The antibody Fv studied here covers a patch of beta strands and adjoining loops on a ComGF family competence protein from Psychrobacillus, a surface that mixes nonpolar side chains with charged ones. All structures and binding outcomes below are computed, and none should be taken as a laboratory measurement.

The target, possibly one domain of the protein: MVLIMWSLYTTEKKVTDPQEVEWGLFIQYVEAYLNNVDSIMVQKSQPGIRFIKEGEEFDVEYASNVIRKQKNRLGNEPLLLNVQALKVSMEGQNITFFVTFFNGQQKEHTMYVTYSK

The starting Fv: VH: EVQLVQSGAEVKKPGESLRISCKGSGYTFKYNYIEWVRQMPGKGLEWMGDIYPSDSEINYSPSFQGHVTISADKSISTAYLQWSSLKASDTAMYYCARGIDGDPTIFAYWGQGTLVTVSS VL: DIVMTQTPLSLPVTPGEPASISCKSSQSLYDINQGKEMLTWYLQKPGQSPQLLIYWASKRFSGVPDRFSGSGSGTDFTLKISRVEAEDVGVYYCQNNKGTVYTFGQGTKLEIK

The predicted pose of the binder on its target:
């Protein structure tokens, strides 16, 4: 009974949680960019990644309570809102984003990078 | 393969200027930091600074800020370390280095070194 | 700047015996953004450029024999060689690679006695 009630509570929360939807869309967006990259690195001075795709330089990084994208070091395209903190790590071809939102929720996802050559 | 090839040894007098070079090949030079490391005779390694050639973002070690100039010419895949007025204490081996793929802070590739000797 | 202190500075070892090198930092090398210990080990063999051995405190670089191992966290780190070989002679350096200002330890000269 307790397990069933816990499962029902968890399922209902997931369906009505707009942050779960926004998280999913953010991950799908970033994963689409991580196919056939020329190179990628974790940023030195702030939480984020820098990658080269088709001769263009992209940054996906924490800035001012959002995760944003820049192209060729310009622009401020918000990809994910209400972000309190971002952690990024890379091991081999696996990149893990760990995000804390202002409401205290934490999301983690590991993405696989593929290289163009 | 990734290679960093440095300019040849230099013998100079105090007060002279000098620019040494590090040419990168086997990778996209402009999108990778180049690090500079000094090793004084009989001493350990000292990080001097780095450059991101694509936009010339430069970070200096506080110990070297104002004492050397780091630059790059991305059109010829070359980074430079330069002194406007050499001192005898600049006598050292100078290495350039590049980070491991994925993390620019882990120096996996090293040049062969450039020996600079500054003496009267 | 983070000060890196290595001990010992000189390490004579009999071939086939283990060796251990300590590296201590003046501040934690744990990088909260990457979730990694930002401590790297290099070997400089006589007359050569430095070569990467271990990064993230414990991850061996490609081609590094498994007799080399790294451990530690925070401010205390150790490099171990389970069985020293003649080719292991040289100076070992730890390096703080946290943030954008990197500092090296003084070096530990490993010699065969």
């Amino acid at each position: 009974m307790v397990l069933i009630m816990w499962s029902l509570y968890t399922t209902e929360k997931k369906v009505t949680d707009p942050q779960e939807v926004e998280w999913g869309l953010f991950i799908q967006y970033v994963e689409a960019y991580l196919n056939n990259v020329d190179s990628i690195m974790v940023q030195k001075s702030q939480p984020g990644i820098r990658f080269i795709k088709e001769g263009e330089e992209f940054d996906v990084e924490y800035a001012s309570n959002v995760i944003r994208k820049q192209k060729n070091r310009l622009g401020n395209e918000p990809l994910l809102l209400n972000v309190q903190a971002l952690k990024v790590s890379m091991e081999g071809q696996n990149i893990t984003f760990f995000v804390t939102f202002f409401n205290g929720q934490q999301k983690e996802h590991t993405m696989y990078v593929t290289y163009s050559k | 393969e990734v290679q960093l090839v440095q300019s040849g040894a230099e013998v100079k007098k105090p007060g002279e200027s000098l620019r040494i070079s590090c040419k990168g090949s086997g990778y996209t030079f402009k999108y990778n930091y180049i690090e500079w490391v000094r090793q004084m005779p009989g001493k350990g390694l000292e990080w001097m600074g780095d450059i991101y050639p694509s936009d010339s973002e430069i970070n200096y070690s506080p110990s070297f800020q104002g004492h050397v100039t780091i630059s790059a010419d991305k059109s010829i895949s070359t980074a430079y370390l330069q002194w406007s007025s050499l001192k005898a204490s600049d006598t050292a081996m100078y290495y350039c280095a590049r980070g491991i793929d994925g993390d620019p802070t882990i120096f996996a590739y090293w040049g062969q070194g450039t020996l600079v000797t500054v003496s009267s | 700047d983070i000060v890196m202190t290595q001990t010992p500075l000189s390490l004579p070892v009999t071939p086939g015996e283990p060796a251990s090198i300590s590296c201590k930092s003046s501040q934690s090398l744990y990088d909260i953004n990457q979730g990694k210990e930002m401590l790297t080990w290099y070997l400089q063999k006589p007359g050569q450029s430095p070569q990467l051995l271990i990064y993230w405190a414990s991850k061996r670089f490609s081609g590094v024999p498994d007799r080399f191992s790294g451990s530690g966290s925070g401010t205390d780190f150790t490099l171990k060689i389970s069985r020293v070989e003649a080719e292991d002679v040289g100076v070992y350096y730890c390096q703080n690679n946290k943030g954008t200002v990197y500092t090296f330890g003084q070096g530990t000269k490993l010699e065969i006695k």

Numbering runs sequentially along each chain, and binder residues are marked heavy or light. At the start, target K44 lies among heavy Y33, E35, D50, P104 and T105 and light T100 and Y102. Heavy Y52 rests against target M41, R50 and E57, while the light chain reaches target K87, V88 and E91.

What happens when heavy D55E in CDR-H2 is combined with light I32W in CDR-L1? Predicted affinity is higher, and both substitutions are carried forward. Heavy D55 formed a salt bridge with target R73; the longer glutamate lies against that arginine instead, close to the like charge of target E57. Light W32 only grazes target K87, which the isoleucine pressed against. Neither change looks helpful locally, but new contacts appear elsewhere: heavy D103 with target V42, light N33 with target Q46, and a hydrogen bond from light Y30 to target K87. The gain may come from this resettling, and neither substitution can be credited alone.

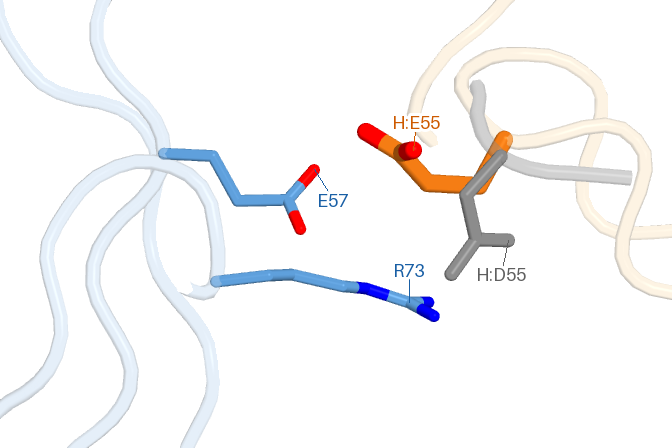
Heavy D55E beside target E57 and R73, with the old side chain gray, the new one orange and target residues blue. Throughout, dashed lines are the polar contacts of just the one model drawn; the discussion ignores those that don't recur across predictions.

How does this design respond to heavy E55Q together with light Y102I in CDR-L3? The calculation strongly disfavors the pair. The neutral glutamine removes the charge conflict and hydrogen-bonds to target R50, E57, D59 and R73. Isoleucine, however, cannot replace the tyrosine's hydrogen bond to target K44, and the recently gained contacts of heavy D103 and light Y30 disappear. The loss at K44 may outweigh the new bonds, although the pair does not isolate it.

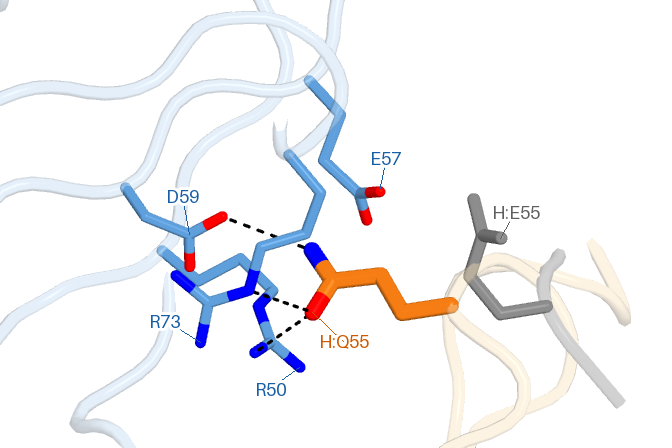
Heavy E55Q with target R50, E57, D59 and R73.

What about heavy I106V, which trims one carbon from a CDR-H3 side chain? Predicted affinity is much lower. Neither residue makes lasting contact with the target, yet heavy D103, light Y30 and light N33 lose their contacts with target V42, K87 and Q46, respectively. The isoleucine probably supports the binding loops from within the antibody.

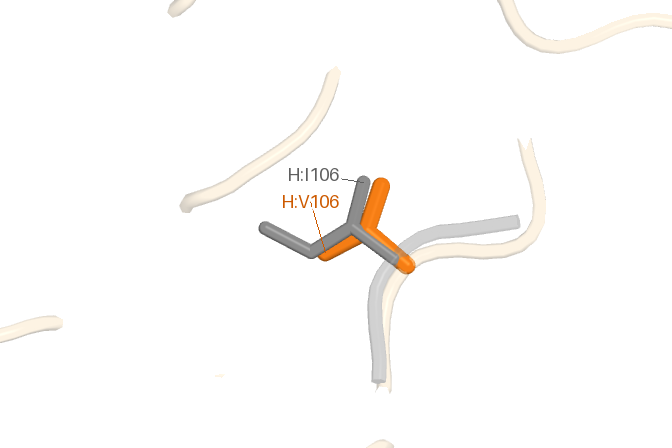
Heavy I106V, with no target residue near enough to draw.

Where do heavy S54R in CDR-H2 and light D31N in CDR-L1 take the design? The pair is favored by the calculation and joins the best design so far. The serine hardly reached target E57. Arginine lies along it, forms a salt bridge with it, and hydrogen-bonds to target N72 and the backbone of target G55. Heavy E57 also gains a salt bridge to target R50, and heavy Y31 meets target D38 and S39. Light position 31 stays off the target before and after. A long cation suits this acidic spot, making the arginine the likelier cause, though it is never tested alone.

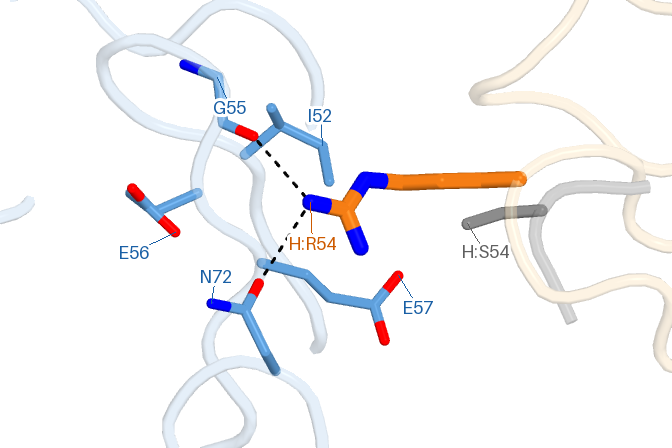
Heavy S54R among target I52, G55, E56, E57 and N72.

Does light W32K, replacing the CDR-L1 tryptophan with lysine, make a difference? Predicted affinity is about the same, and the tryptophan stays. Both side chains merely brush target K87. Such slight contact may explain why even a positive charge is tolerated, and it suggests that the aromatic ring contributes little here.

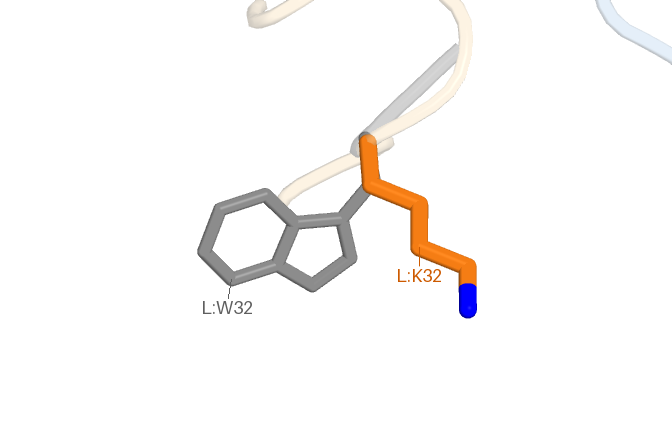
Light W32K, with no target residue within drawing range.

What follows from pairing heavy Y52K in CDR-H2 with heavy G102F in CDR-H3? This mutant is heavily disfavored by the calculation. The tyrosine lay against target R50 and E57 and hydrogen-bonded to the latter, while the glycine made a backbone-to-backbone hydrogen bond with target V42. The mutant cannot be placed reliably on the target, so its contacts are unknown. Lysine near R50 could be repelled and phenylalanine could crowd the strand, but these remain guesses.

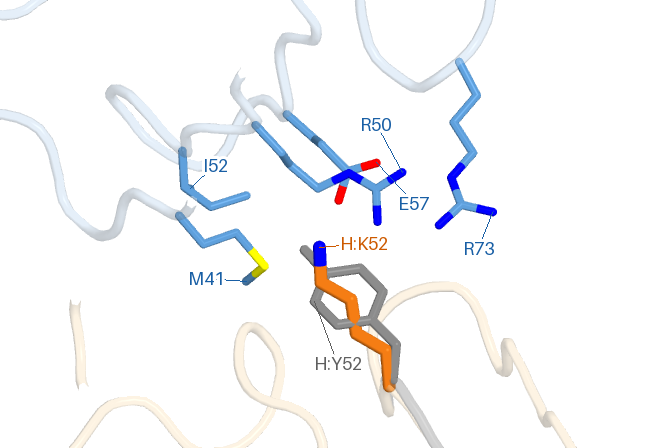
Heavy Y52K laid onto the earlier design's pose, with target M41, R50, I52, E57 and R73.

And if heavy G102R is made by itself? Predicted affinity ends up far lower. The backbone bond to target V42 survives, and the arginine reaches target M90 and Y115, hydrogen-bonding to Y115 and the backbone of target G92. Meanwhile heavy Y31 loses target D38, light N33 loses target Q46, and light W56 loses target E91. Accommodating a side chain here seems to disturb the wider interface more than the added contacts can repay.

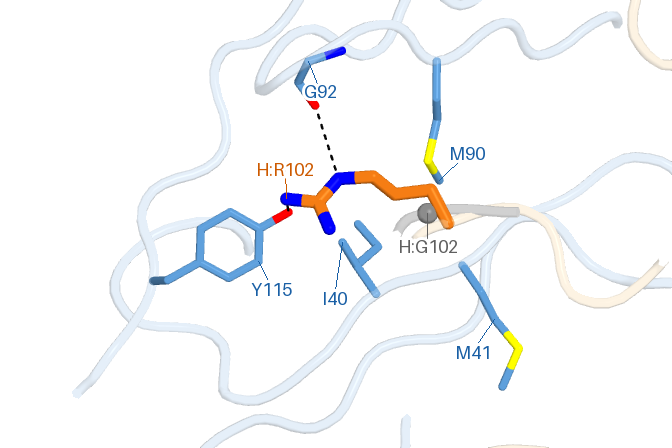
Heavy G102R with target I40, M41, M90, G92 and Y115.

What is the effect of heavy G102S alongside heavy E35Q? The calculation disfavors them by a wide margin. Serine touches target M90, but the backbone bond to target V42 is gone, as is the contact of neighboring heavy D103 with V42. Glutamine at heavy 35, lacking a charge, gives up the salt bridge to target K44. Either loss could be responsible. Every mutant replacing heavy G102 fares poorly, consistent with a need for glycine's small size or backbone freedom.

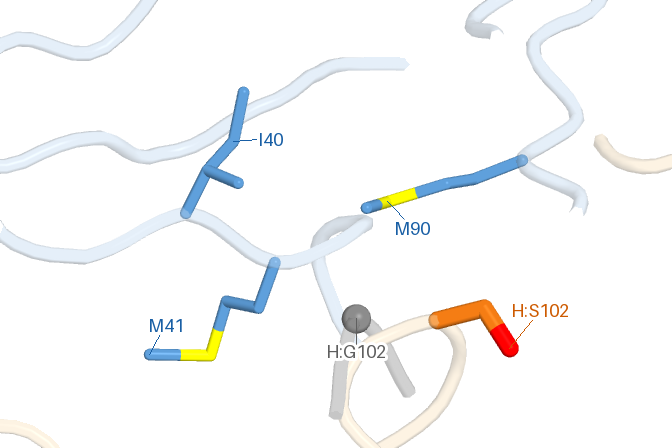
Heavy G102S near target I40, M41 and M90.

How does heavy T105H, further along CDR-H3, fare? It gives higher predicted affinity and is kept. Threonine simply rested against target K44; histidine preserves that contact and adds a hydrogen bond to the lysine's backbone. Heavy P104 gains contact with target V42 as light Q34 loses it. The imidazole's longer polar reach plausibly explains the gain, which belongs to this single substitution.

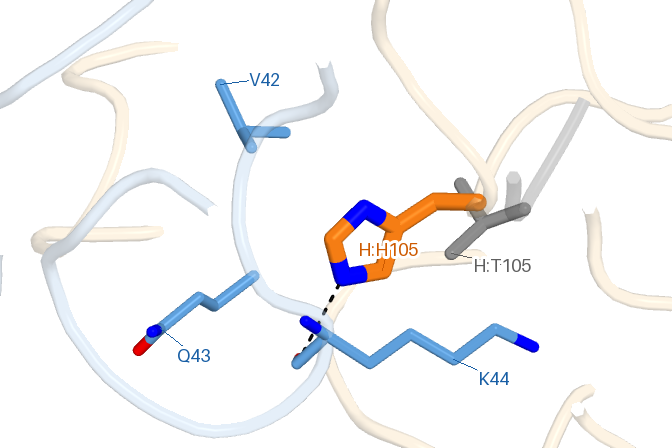
Heavy T105H beside target V42, Q43 and K44.

What does removing a CDR-L3 side chain through light K98G do? Predicted affinity hardly moves, so the best design so far keeps its lysine. Neither residue engages the target consistently, and this side chain appears dispensable for the modelled interface.

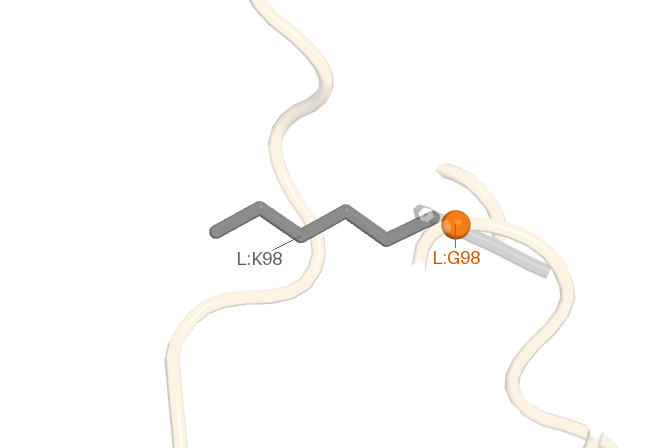
Light K98G, with no target residue close enough to show.

What comes of heavy P104F in CDR-H3? The result is much lower predicted affinity. Proline nestles against target M41, V42 and K44, whereas the phenylalanine mutant yields no trustworthy bound arrangement. Being nonpolar is apparently not enough: the larger ring may not fit, and the loop loses proline's backbone constraint.

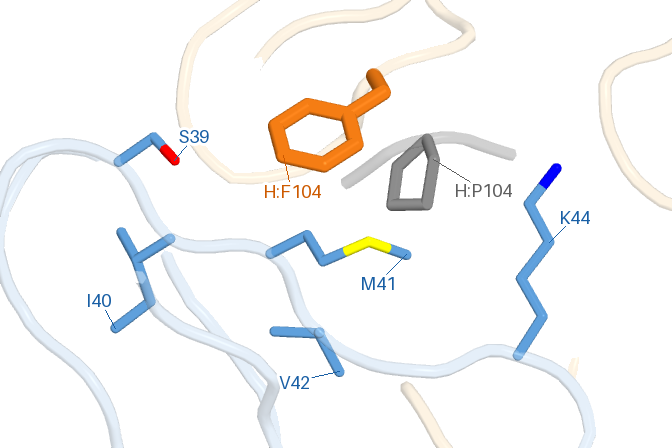
Heavy P104F with target S39, I40, M41, V42 and K44.

How does heavy P104E compare with the best design so far? It too is strongly disfavored by the calculation. Although glutamate might in principle pair with target K44, the complex again cannot be modelled with confidence. That both an aromatic and an acidic replacement do badly suggests that proline's compact shape and rigidity matter against target M41 and V42.

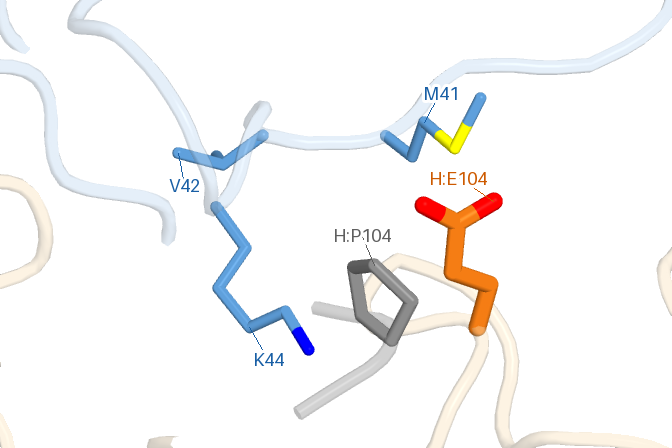
Heavy P104E with target M41, V42 and K44.

What happens with heavy Y52T and, in CDR-L3, light G99S? Far lower predicted affinity results. The short threonine loses the tyrosine's contacts with target M41, R50 and E57, including the hydrogen bond. Nearby, heavy R54 and E55 no longer lie snugly against target E57, and heavy E55 leaves target R73. Light G99 only skimmed target K44, and serine makes no lasting contact. Losing the aromatic ring is the likelier cause, though both mutants at heavy 52 carry a second substitution.

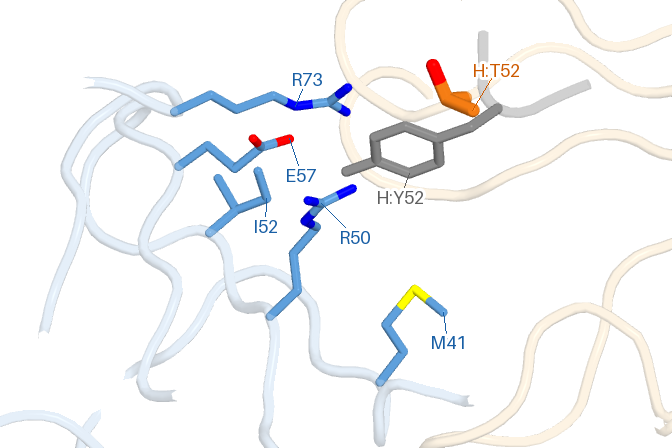
Heavy Y52T with target M41, R50, I52, E57 and R73.

What if light T100V and light Y102F each remove a hydroxyl from CDR-L3? The calculation rates predicted affinity far lower. Valine loses the threonine's contacts with target K44 and S45, and phenylalanine, unable to make the tyrosine's hydrogen bond, scarcely meets K44. The lysine finds new hydrogen bonds with light N33 and N97, but loses heavy Y33 and its salt bridges to heavy E35 and D50. One or both hydroxyls probably help hold it in that acidic pocket.

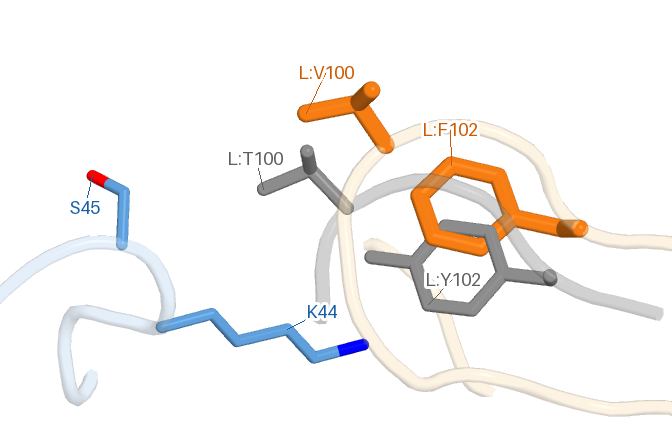
Light Y102F and light T100V beside target K44 and S45.

The best design overall carries heavy S54R, D55E and T105H with light D31N and I32W. Its predicted affinity is much higher than that of the start, and its interface is modelled with confidence.

Its sequence: VH: EVQLVQSGAEVKKPGESLRISCKGSGYTFKYNYIEWVRQMPGKGLEWMGDIYPRESEINYSPSFQGHVTISADKSISTAYLQWSSLKASDTAMYYCARGIDGDPHIFAYWGQGTLVTVSS VL: DIVMTQTPLSLPVTPGEPASISCKSSQSLYNWNQGKEMLTWYLQKPGQSPQLLIYWASKRFSGVPDRFSGSGSGTDFTLKISRVEAEDVGVYYCQNNKGTVYTFGQGTKLEIK

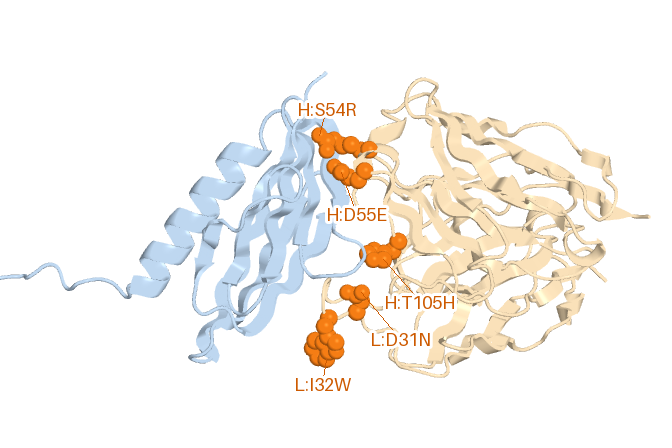
The whole final complex, with the target pale blue, the binder pale orange and side chains that differ from the start as orange spheres.

For this target, the predictions favor a polar pocket around target K44: acids at heavy 35 and 50, tyrosine at heavy 33, hydroxyl-bearing light T100 and Y102, and histidine at heavy 105 to reach the lysine's backbone. Along target M41 and V42 they favor a close-fitting CDR-H3, with glycine at heavy 102, proline at heavy 104 and isoleucine behind them at heavy 106. Around target R50 and E57 they favor tyrosine at heavy 52 and, on evidence from a paired substitution, arginine at heavy 54. Light 32 and 98 look more forgiving. They weigh against removing charges or hydroxyls around K44, shrinking heavy 52 or 106, and replacing the glycine or proline of this CDR-H3 stretch, even when the new side chain makes extra contacts.